The target is a universal stress protein from an unclassified Hyphomicrobium. The site combines one face of an N-terminal helix with the C-terminal strand and its surroundings.

Target sequence: MYKKILLATDGSDLSEVAQSHAIALAKAFGSSVVVIYATPPWSSLVVGDAVVMYPPDDYEQTMDAAAQKLLGKVSDAFKAAGISVEAVHNTDPQAHKAIVETAKAKGCDLIVMGSHGRHGIAGLMLGSVANKTVTHAHVPVLICRT

Starting minibinder, 70 residues: SAEIIIGKDGKKIIAYIEDFYAIIFHNKEEAEEFLKFATLINEDDNYKYYSLGELLVIQDKDGNLAIKLQ

This is the structural model for those sequences.
Amino acid sequence: MYKKILLATDGSDLSEVAQSHAIALAKAFGSSVVVIYATPPWSSLVVGDAVVMYPPDDYEQTMDAAAQKLLGKVSDAFKAAGISVEAVHNTDPQAHKAIVETAKAKGCDLIVMGSHGRHGIAGLMLGSVANKTVTHAHVPVLICRT
Amino acid sequence: SAEIIIGKDGKKIIAYIEDFYAIIFHNKEEAEEFLKFATLINEDDNYKYYSLGELLVIQDKDGNLAIKLQ
Repeated sequence: MYKKILLATDGSDLSEVAQSHAIALAKAFGSSVVVIYATPPWSSLVVGDAVVMYPPDDYEQTMDAAAQKLLGKVSDAFKAAGISVEAVHNTDPQAHKAIVETAKAKGCDLIVMGSHGRHGIAGLMLGSVANKTVTHAHVPVLICRT
Repeated sequence: SAEIIIGKDGKKIIAYIEDFYAIIFHNKEEAEEFLKFATLINEDDNYKYYSLGELLVIQDKDGNLAIKLQ
């Protein structure tokens, strides 16, 4: 049990409280880790519109490059700790679905994530992604303050 | 200080006590399965304290768990 841990990250988190807890848990259980970064497609970012909105020409390339940079840094931290790691970039309008579905697909038995996303208000309530992930997950969820 | 609160009715409130973070389980049985990997090291009137590798795990009277990295 607890042989594969999912770490969810949103690209905002340089002080990686969730990451350091996932490392400690993986050492304690002898787990491998899957790291997921979920980003929205351009269609999720369009608000209103009397006018047809088109993505910037390099939107997907920019998002992919940012994801690879973040996931590379995170993967290196797990590798330095001697932990087997797999990185996933998933584009989904609903980040919690990407997180929960990836946990199921990869056979993860624990999810580790922050309480808020990039611009959440610390100390109040779970951010929407964390709240929805806890609601829909079939496995325990560790919520770290970010 | 913060309290650890897990809503069984679908309301989930996250509290913490200076670097302790909640693990949200579906039920008490799941939390007790987690504690099988940990070793009880201390207990006071409010909490049980477990060691799990480099982690400290506390359990409140309602069976809710939180973790601190040491």

The binder's loop from Tyr21 to His26 lies along that strand, making backbone hydrogen bonds to target Val141 and Ile143. Binder Phe34, Phe37, Leu52, Leu55, Ile67 and Leu69 cover the target helix from Ser20 to Phe29. All structures and binding changes here are computed, and none has been measured. Each round modifies the template, the best design so far.

## Round 1: Y16F

If Y16F is tested, it is expected to come out ahead of the starting design. On the binder's second strand, Tyr16 only grazes target Arg145, whereas phenylalanine packs against it, perhaps because the ring settles closer without its hydroxyl. Binder Glu3 also gains a salt bridge to that arginine, Ile5 reaches target Leu126, and Leu69 makes a backbone hydrogen bond to target His21. This becomes the template.

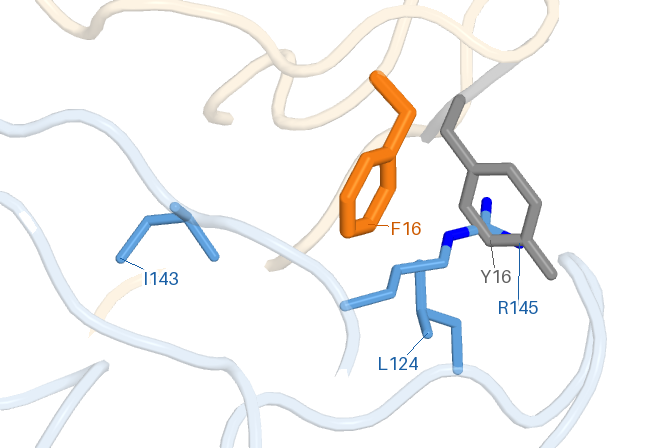
Y16F, with the old side chain gray, the new one orange, and target Leu124, Ile143 and Arg145 blue. Dashes in these pictures mark polar contacts in a single prediction; only those that persist from model to model count as bonds in the text.

## Round 2: K12R/I23L/I24P

Modelling K12R/I23L/I24P suggests much poorer binding. Proline has no amide hydrogen, and binder position 24 loses its backbone bond to target Val141. The pose shifts, and binder Phe25 and His26 lose contacts with target Pro140, Ala137 and His138. Arg12 of the binder finds no steady partner. No single substitution can be blamed, and the template stays.

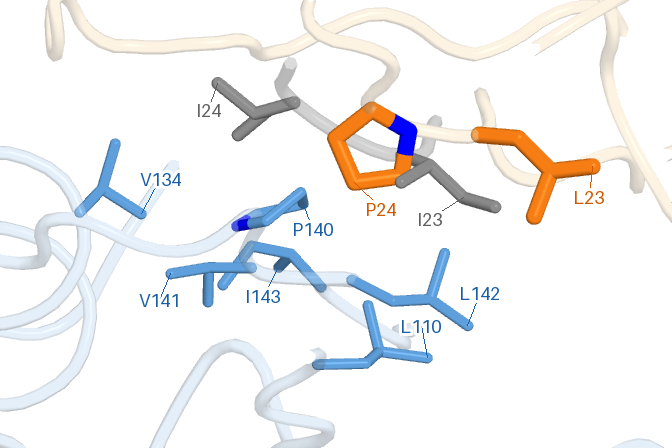
I23L and I24P near target Val134 and Pro140 through Ile143.

## Round 3: F16V

For F16V, the predicted verdict is strongly unfavorable. Valine loses the packing against target Arg145, probably because it is too short to span the distance the ring covers. The template keeps Phe16.

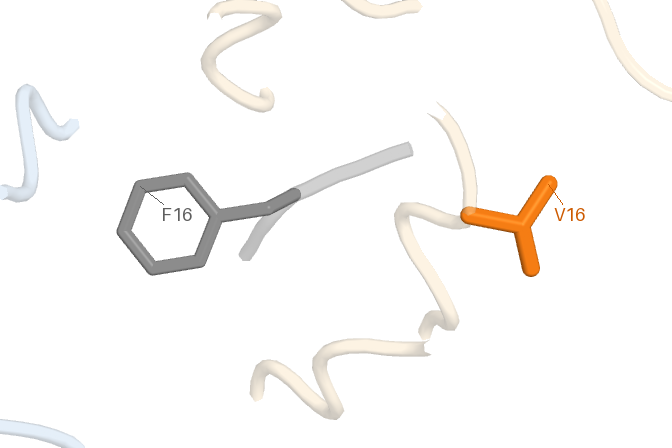
F16V, with the old binder superposed on the new pose.

## Round 4: I67N

If we introduce I67N, we expect much looser binding. Ile67, on the binder's sixth strand, sits against target His21, Leu25 and Leu142. The variant has no reliable pose, but a polar amide is plausibly costly to bury between leucines. It is dropped.

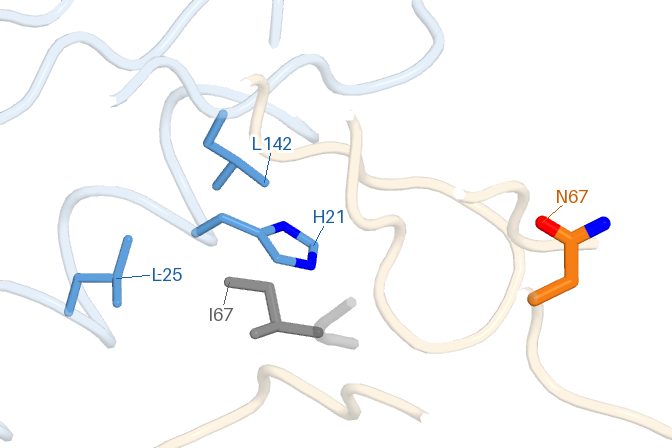
I67N overlaid on the earlier pose, with target His21, Leu25 and Leu142.

## Round 5: K68Q

K68Q is predicted to weaken binding greatly. Binder Lys68 only brushes target His21, and glutamine makes no lasting contact. The salt bridge to target Arg145 and contacts with target Leu25 and Leu126 also go, but the local change does not explain so large an effect. Lysine stays.

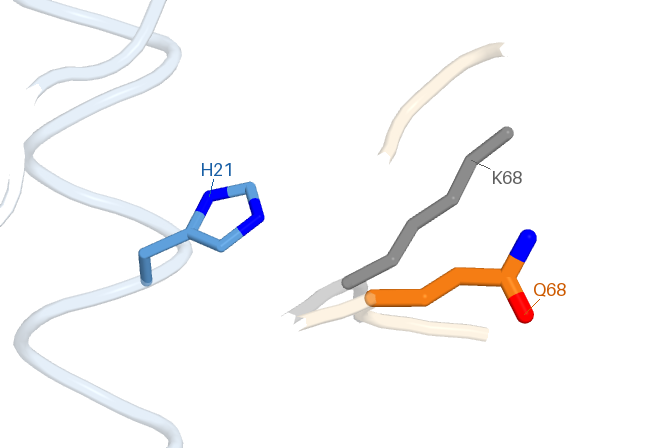
K68Q beside target His21.

## Round 6: L55K

Set against the template, L55K is modelled as a far weaker binder. Leu55, on the binder's fifth strand, rests on target Ala24 and Leu25. Lysine yields no dependable pose, probably because this nonpolar patch cannot compensate a charge. The template stands.

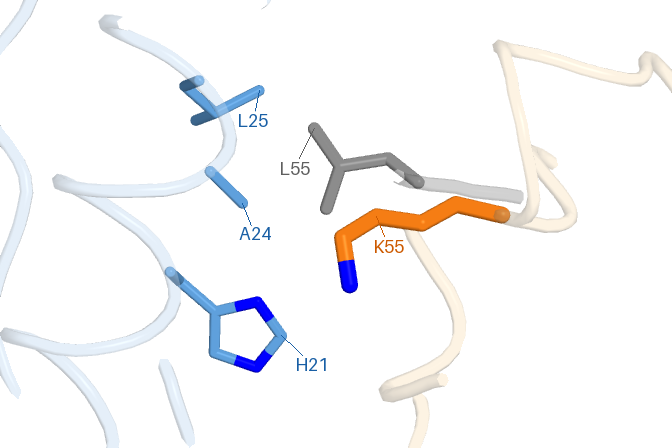
L55K with target His21, Ala24 and Leu25.

## Round 7: L55R

If tested, L55R is expected to fall far behind the template. Arginine also leaves the binder without a credible placement. Two cationic replacements faring alike suggest that target Ala24 and Leu25 need a hydrophobic partner, and leucine is retained.

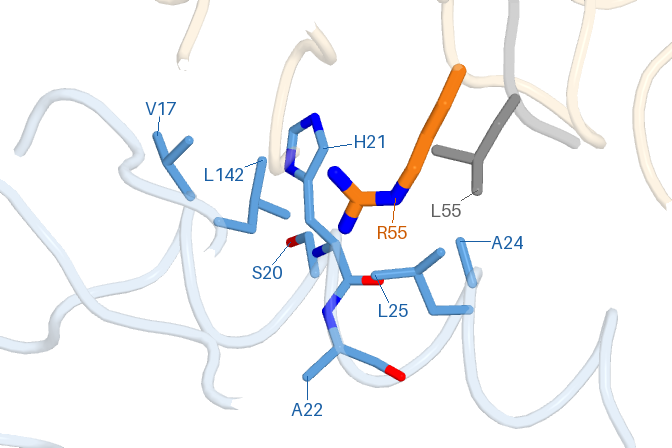
L55R overlaid on the earlier pose, near target His21, Ala24 and Leu25.

## Round 8: E30K

The calculation for E30K suggests poorer binding. Glu30, in the binder's first helix, lies against target Pro140. Lysine gives up that contact and merely skims target Tyr2, so the template keeps glutamate.

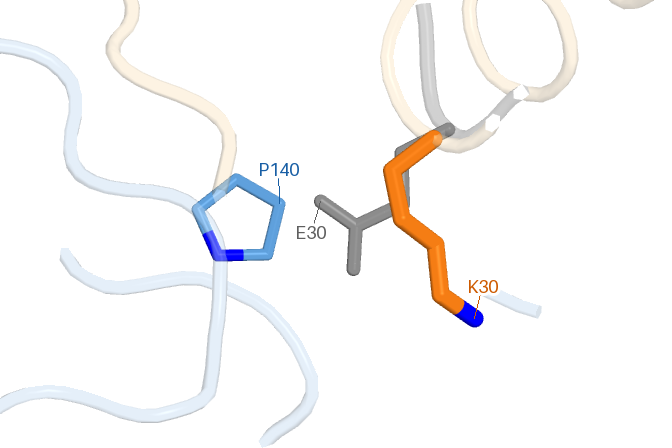
E30K beside target Pro140.

## Round 9: E30L

Looking at E30L, the computed verdict is unfavorable. Leucine likewise leaves target Pro140 and scarcely reaches target Tyr2. Since a neutral residue also falls short, losing glutamate's fit or charge seems a likelier cause than adding a positive charge. Glutamate again stays.

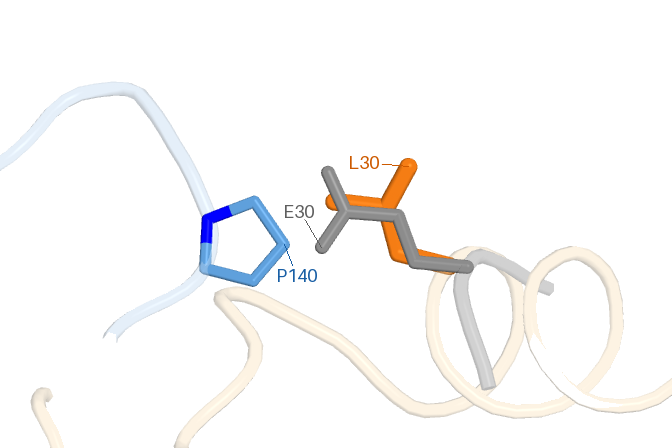
E30L beside target Pro140.

## Round 10: I23L

With I23L alone, we expect looser binding. Both isomers contact target Leu142, so the contacts do not explain the difference. Beta-branched isoleucine may better support the binder loop's extended shape, and it remains in the template.

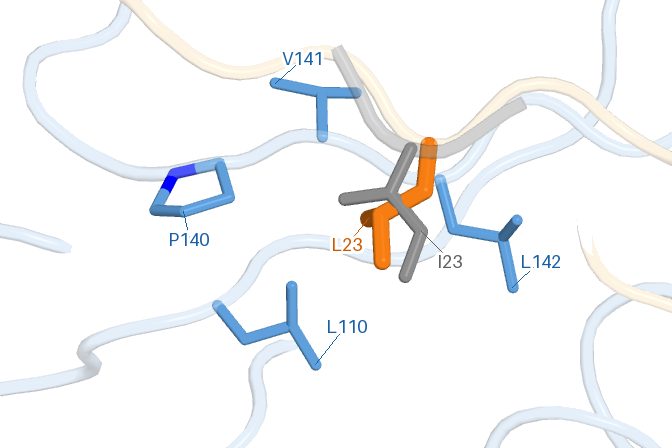
I23L among target Leu110, Pro140, Val141 and Leu142.

## Round 11: K8Q/F16Q/Y21L

K8Q/F16Q/Y21L is predicted to weaken binding sharply. Binder Lys8 is peripheral, but Phe16 covers target Arg145, and binder Tyr21 meets target Val17, His21, Cys144 and Arg145. Removing both rings may be why no clear pose emerges, though the effects cannot be separated. None is kept.

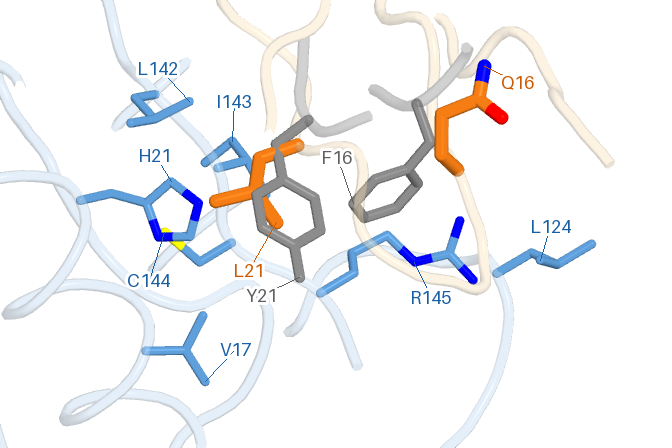
F16Q and Y21L near target Val17, His21, Cys144 and Arg145.

## Round 12: Y21W

Compared with the template, Y21W is a much weaker binder in the prediction. Tryptophan keeps target His21, Cys144 and Arg145 but loses Val17, and binder Glu3 loses its salt bridge. The larger ring may fit this corner poorly, and it is set aside.

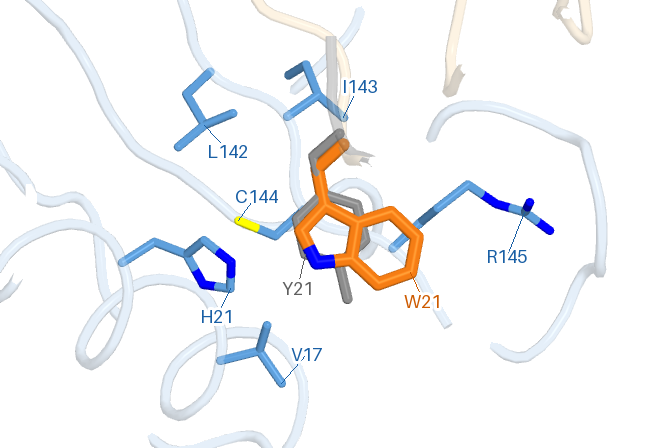
Y21W with target Val17, His21, Cys144 and Arg145.

## Round 13: E3I/Y21V/A22F

E3I/Y21V/A22F is expected to finish far behind the template. Together these remove the salt bridge to target Arg145, shrink the binder's tyrosine, and add bulk where its loop runs beside the target strand. Any of these could explain the lack of a trustworthy pose, and all are discarded.

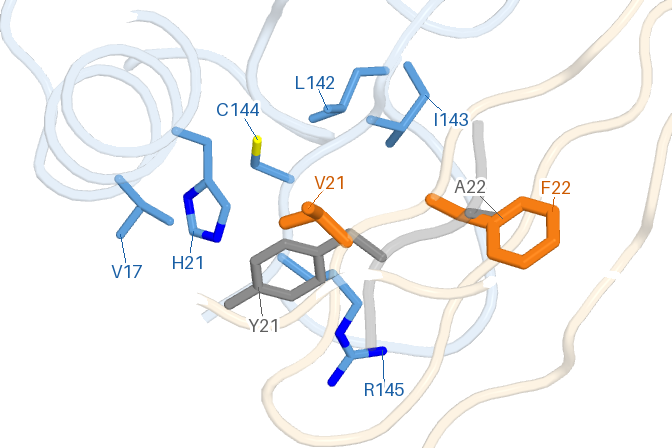
Y21V and A22F near target His21 and Leu142 through Arg145.

## Round 14: F25R/F34D/L52M

Modelling F25R/F34D/L52M points to much poorer binding. In the template, Phe25 covers target Pro140, Phe34 meets target Tyr2, Leu25 and Phe29, and Leu52 meets target Ala28 and Phe29. The variant has no settled pose and is dropped. Charges on these nonpolar surfaces are a plausible cause, though no substitution is isolated.

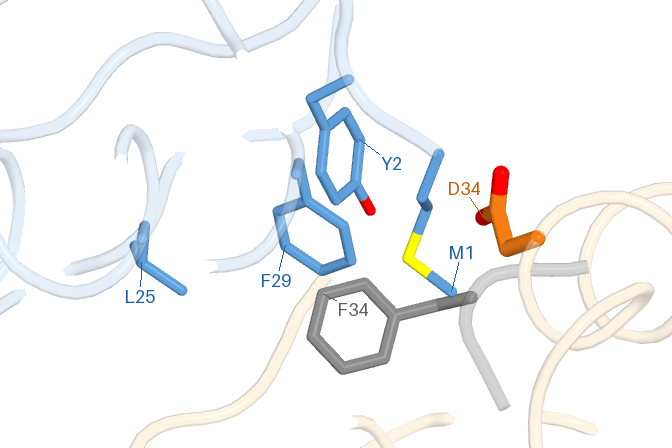
F34D with target Met1, Tyr2, Leu25 and Phe29.

## Round 15: Y21R

The predicted verdict on Y21R is strongly unfavorable. Arginine gains a hydrogen bond to the backbone of target Thr146 and touches target Ile143, but loses the packing on target Val17 and Arg145. A long cation may sit badly near another arginine. The template is unchanged.

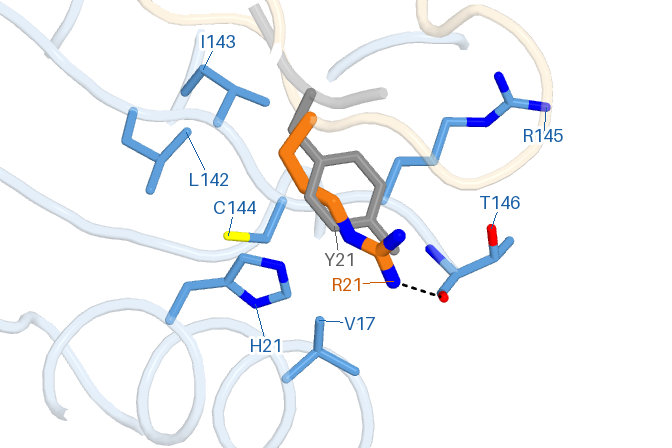
Y21R near target Val17, His21, Arg145 and Thr146.

## Round 16: I5S/K12R/Y21N

If we introduce I5S/K12R/Y21N, we expect tighter binding. Binder Asn21 trades most of the ring's packing for hydrogen bonds to target His21 and Thr146 and to the backbone of target Arg145 and Thr146. A short, neutral amide seems well matched to this polar chain end. Binder Arg12 now bonds to the backbone of target Val134, while Ser5 gives up isoleucine's contacts with target Leu124 and Leu126.

Elsewhere, binder Ile6 reaches target Val134 and binder Asp19 bonds to target Thr146, although the Glu3 salt bridge and some Ile67 packing are lost. The credit cannot be divided, and all three substitutions enter the template.

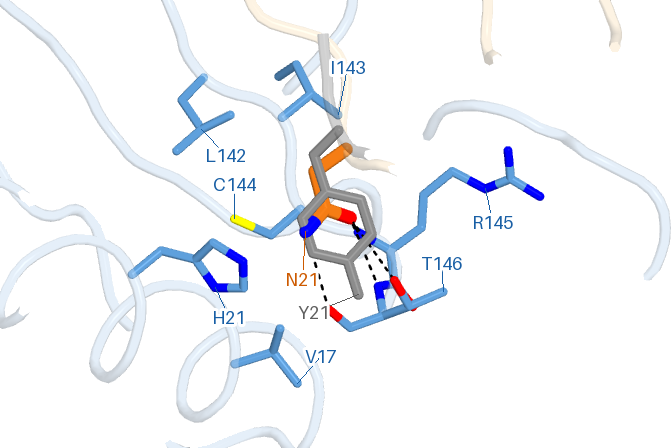
Y21N with target His21, Cys144, Arg145 and Thr146.

## Round 17: I24P

On this template, I24P is predicted to strengthen binding. Proline loses the backbone bond to target Val141 but stays against target Val134, which binder Ile14 now joins. In round 2 it came with I23L on a different template and ended up away from Val134. Its rigidity may therefore help only when the surrounding loop is already well placed. Pro24 is carried forward.

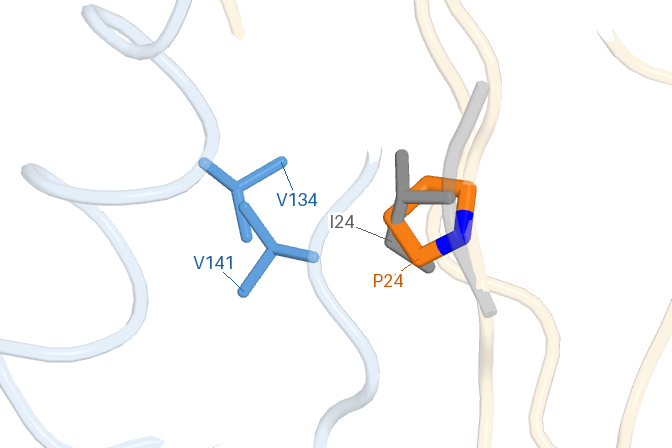
I24P with target Val134 and Val141.

## Round 18: F16N

Set against the template, F16N is computed to be a far weaker binder. Binder Phe16 now packs with target Met125, Ile143 and Arg145, whereas asparagine hardly reaches the arginine. Binder Arg12 and Ile14 also let go of target Val134. As with valine, the ring's reach and surface appear to be missed, so phenylalanine stays.

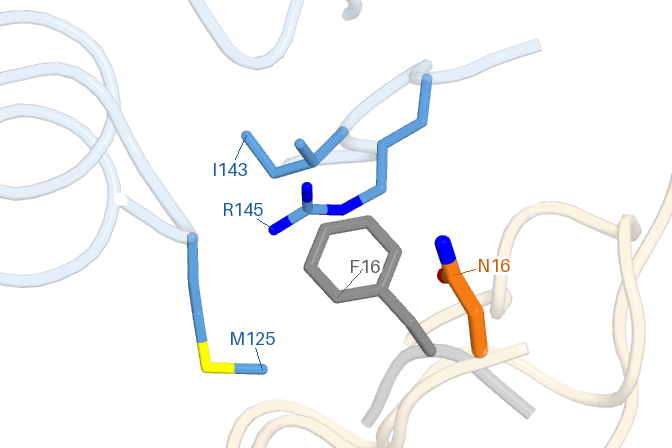
F16N with target Met125, Ile143 and Arg145.

## Round 19: E30P

If tested, E30P is expected to trail the template by a wide margin. It replaces the glutamate that meets target Pro140, and no reliable pose results. Beyond the loss seen with lysine and leucine, proline may distort the binder's helix. It is not adopted.

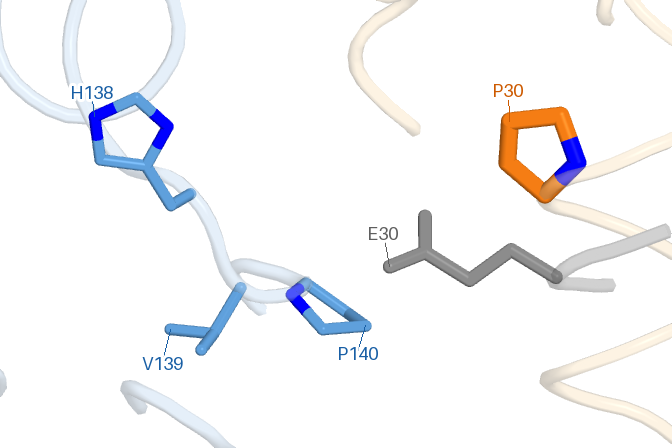
E30P overlaid on the earlier pose, with target His138, Val139 and Pro140.

## The resulting design

The best design is the round 17 template, I5S/K12R/Y16F/Y21N/I24P. It is predicted to bind far better than the start, with a confidently modelled interface.

Final sequence: SAEISIGKDGKRIIAFIEDFNAIPFHNKEEAEEFLKFATLINEDDNYKYYSLGELLVIQDKDGNLAIKLQ

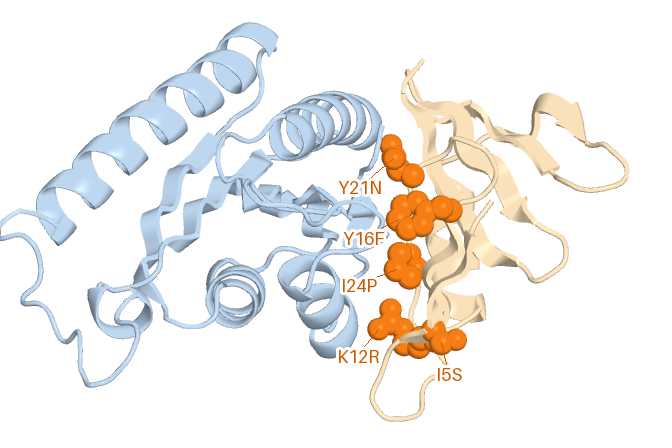
The final complex, with the target pale blue, the binder pale orange, and side chains that differ from the start as orange spheres.

## What the target wants

The predictions favor a binder loop laid along the target's last strand, with Ala22 bonded to the backbone of target Ile143 and isoleucine at 23 against target Leu142. They favor phenylalanine at binder position 16 and glutamate at 30. Asparagine at 21, bonding to the target's C-terminus, is favored in company with Ser5 and Arg12, and proline at 24 helps in that setting.

Across the target helix and the adjoining strand, the models prefer hydrophobic binder residues: Leu55, Ile67 and probably Phe34 and Leu52. They argue against positive charge at binder position 55, a polar amide at 67, small side chains at 16, tryptophan or arginine at 21, and replacing Glu30. Even the mild-looking I23L and K68Q are best avoided.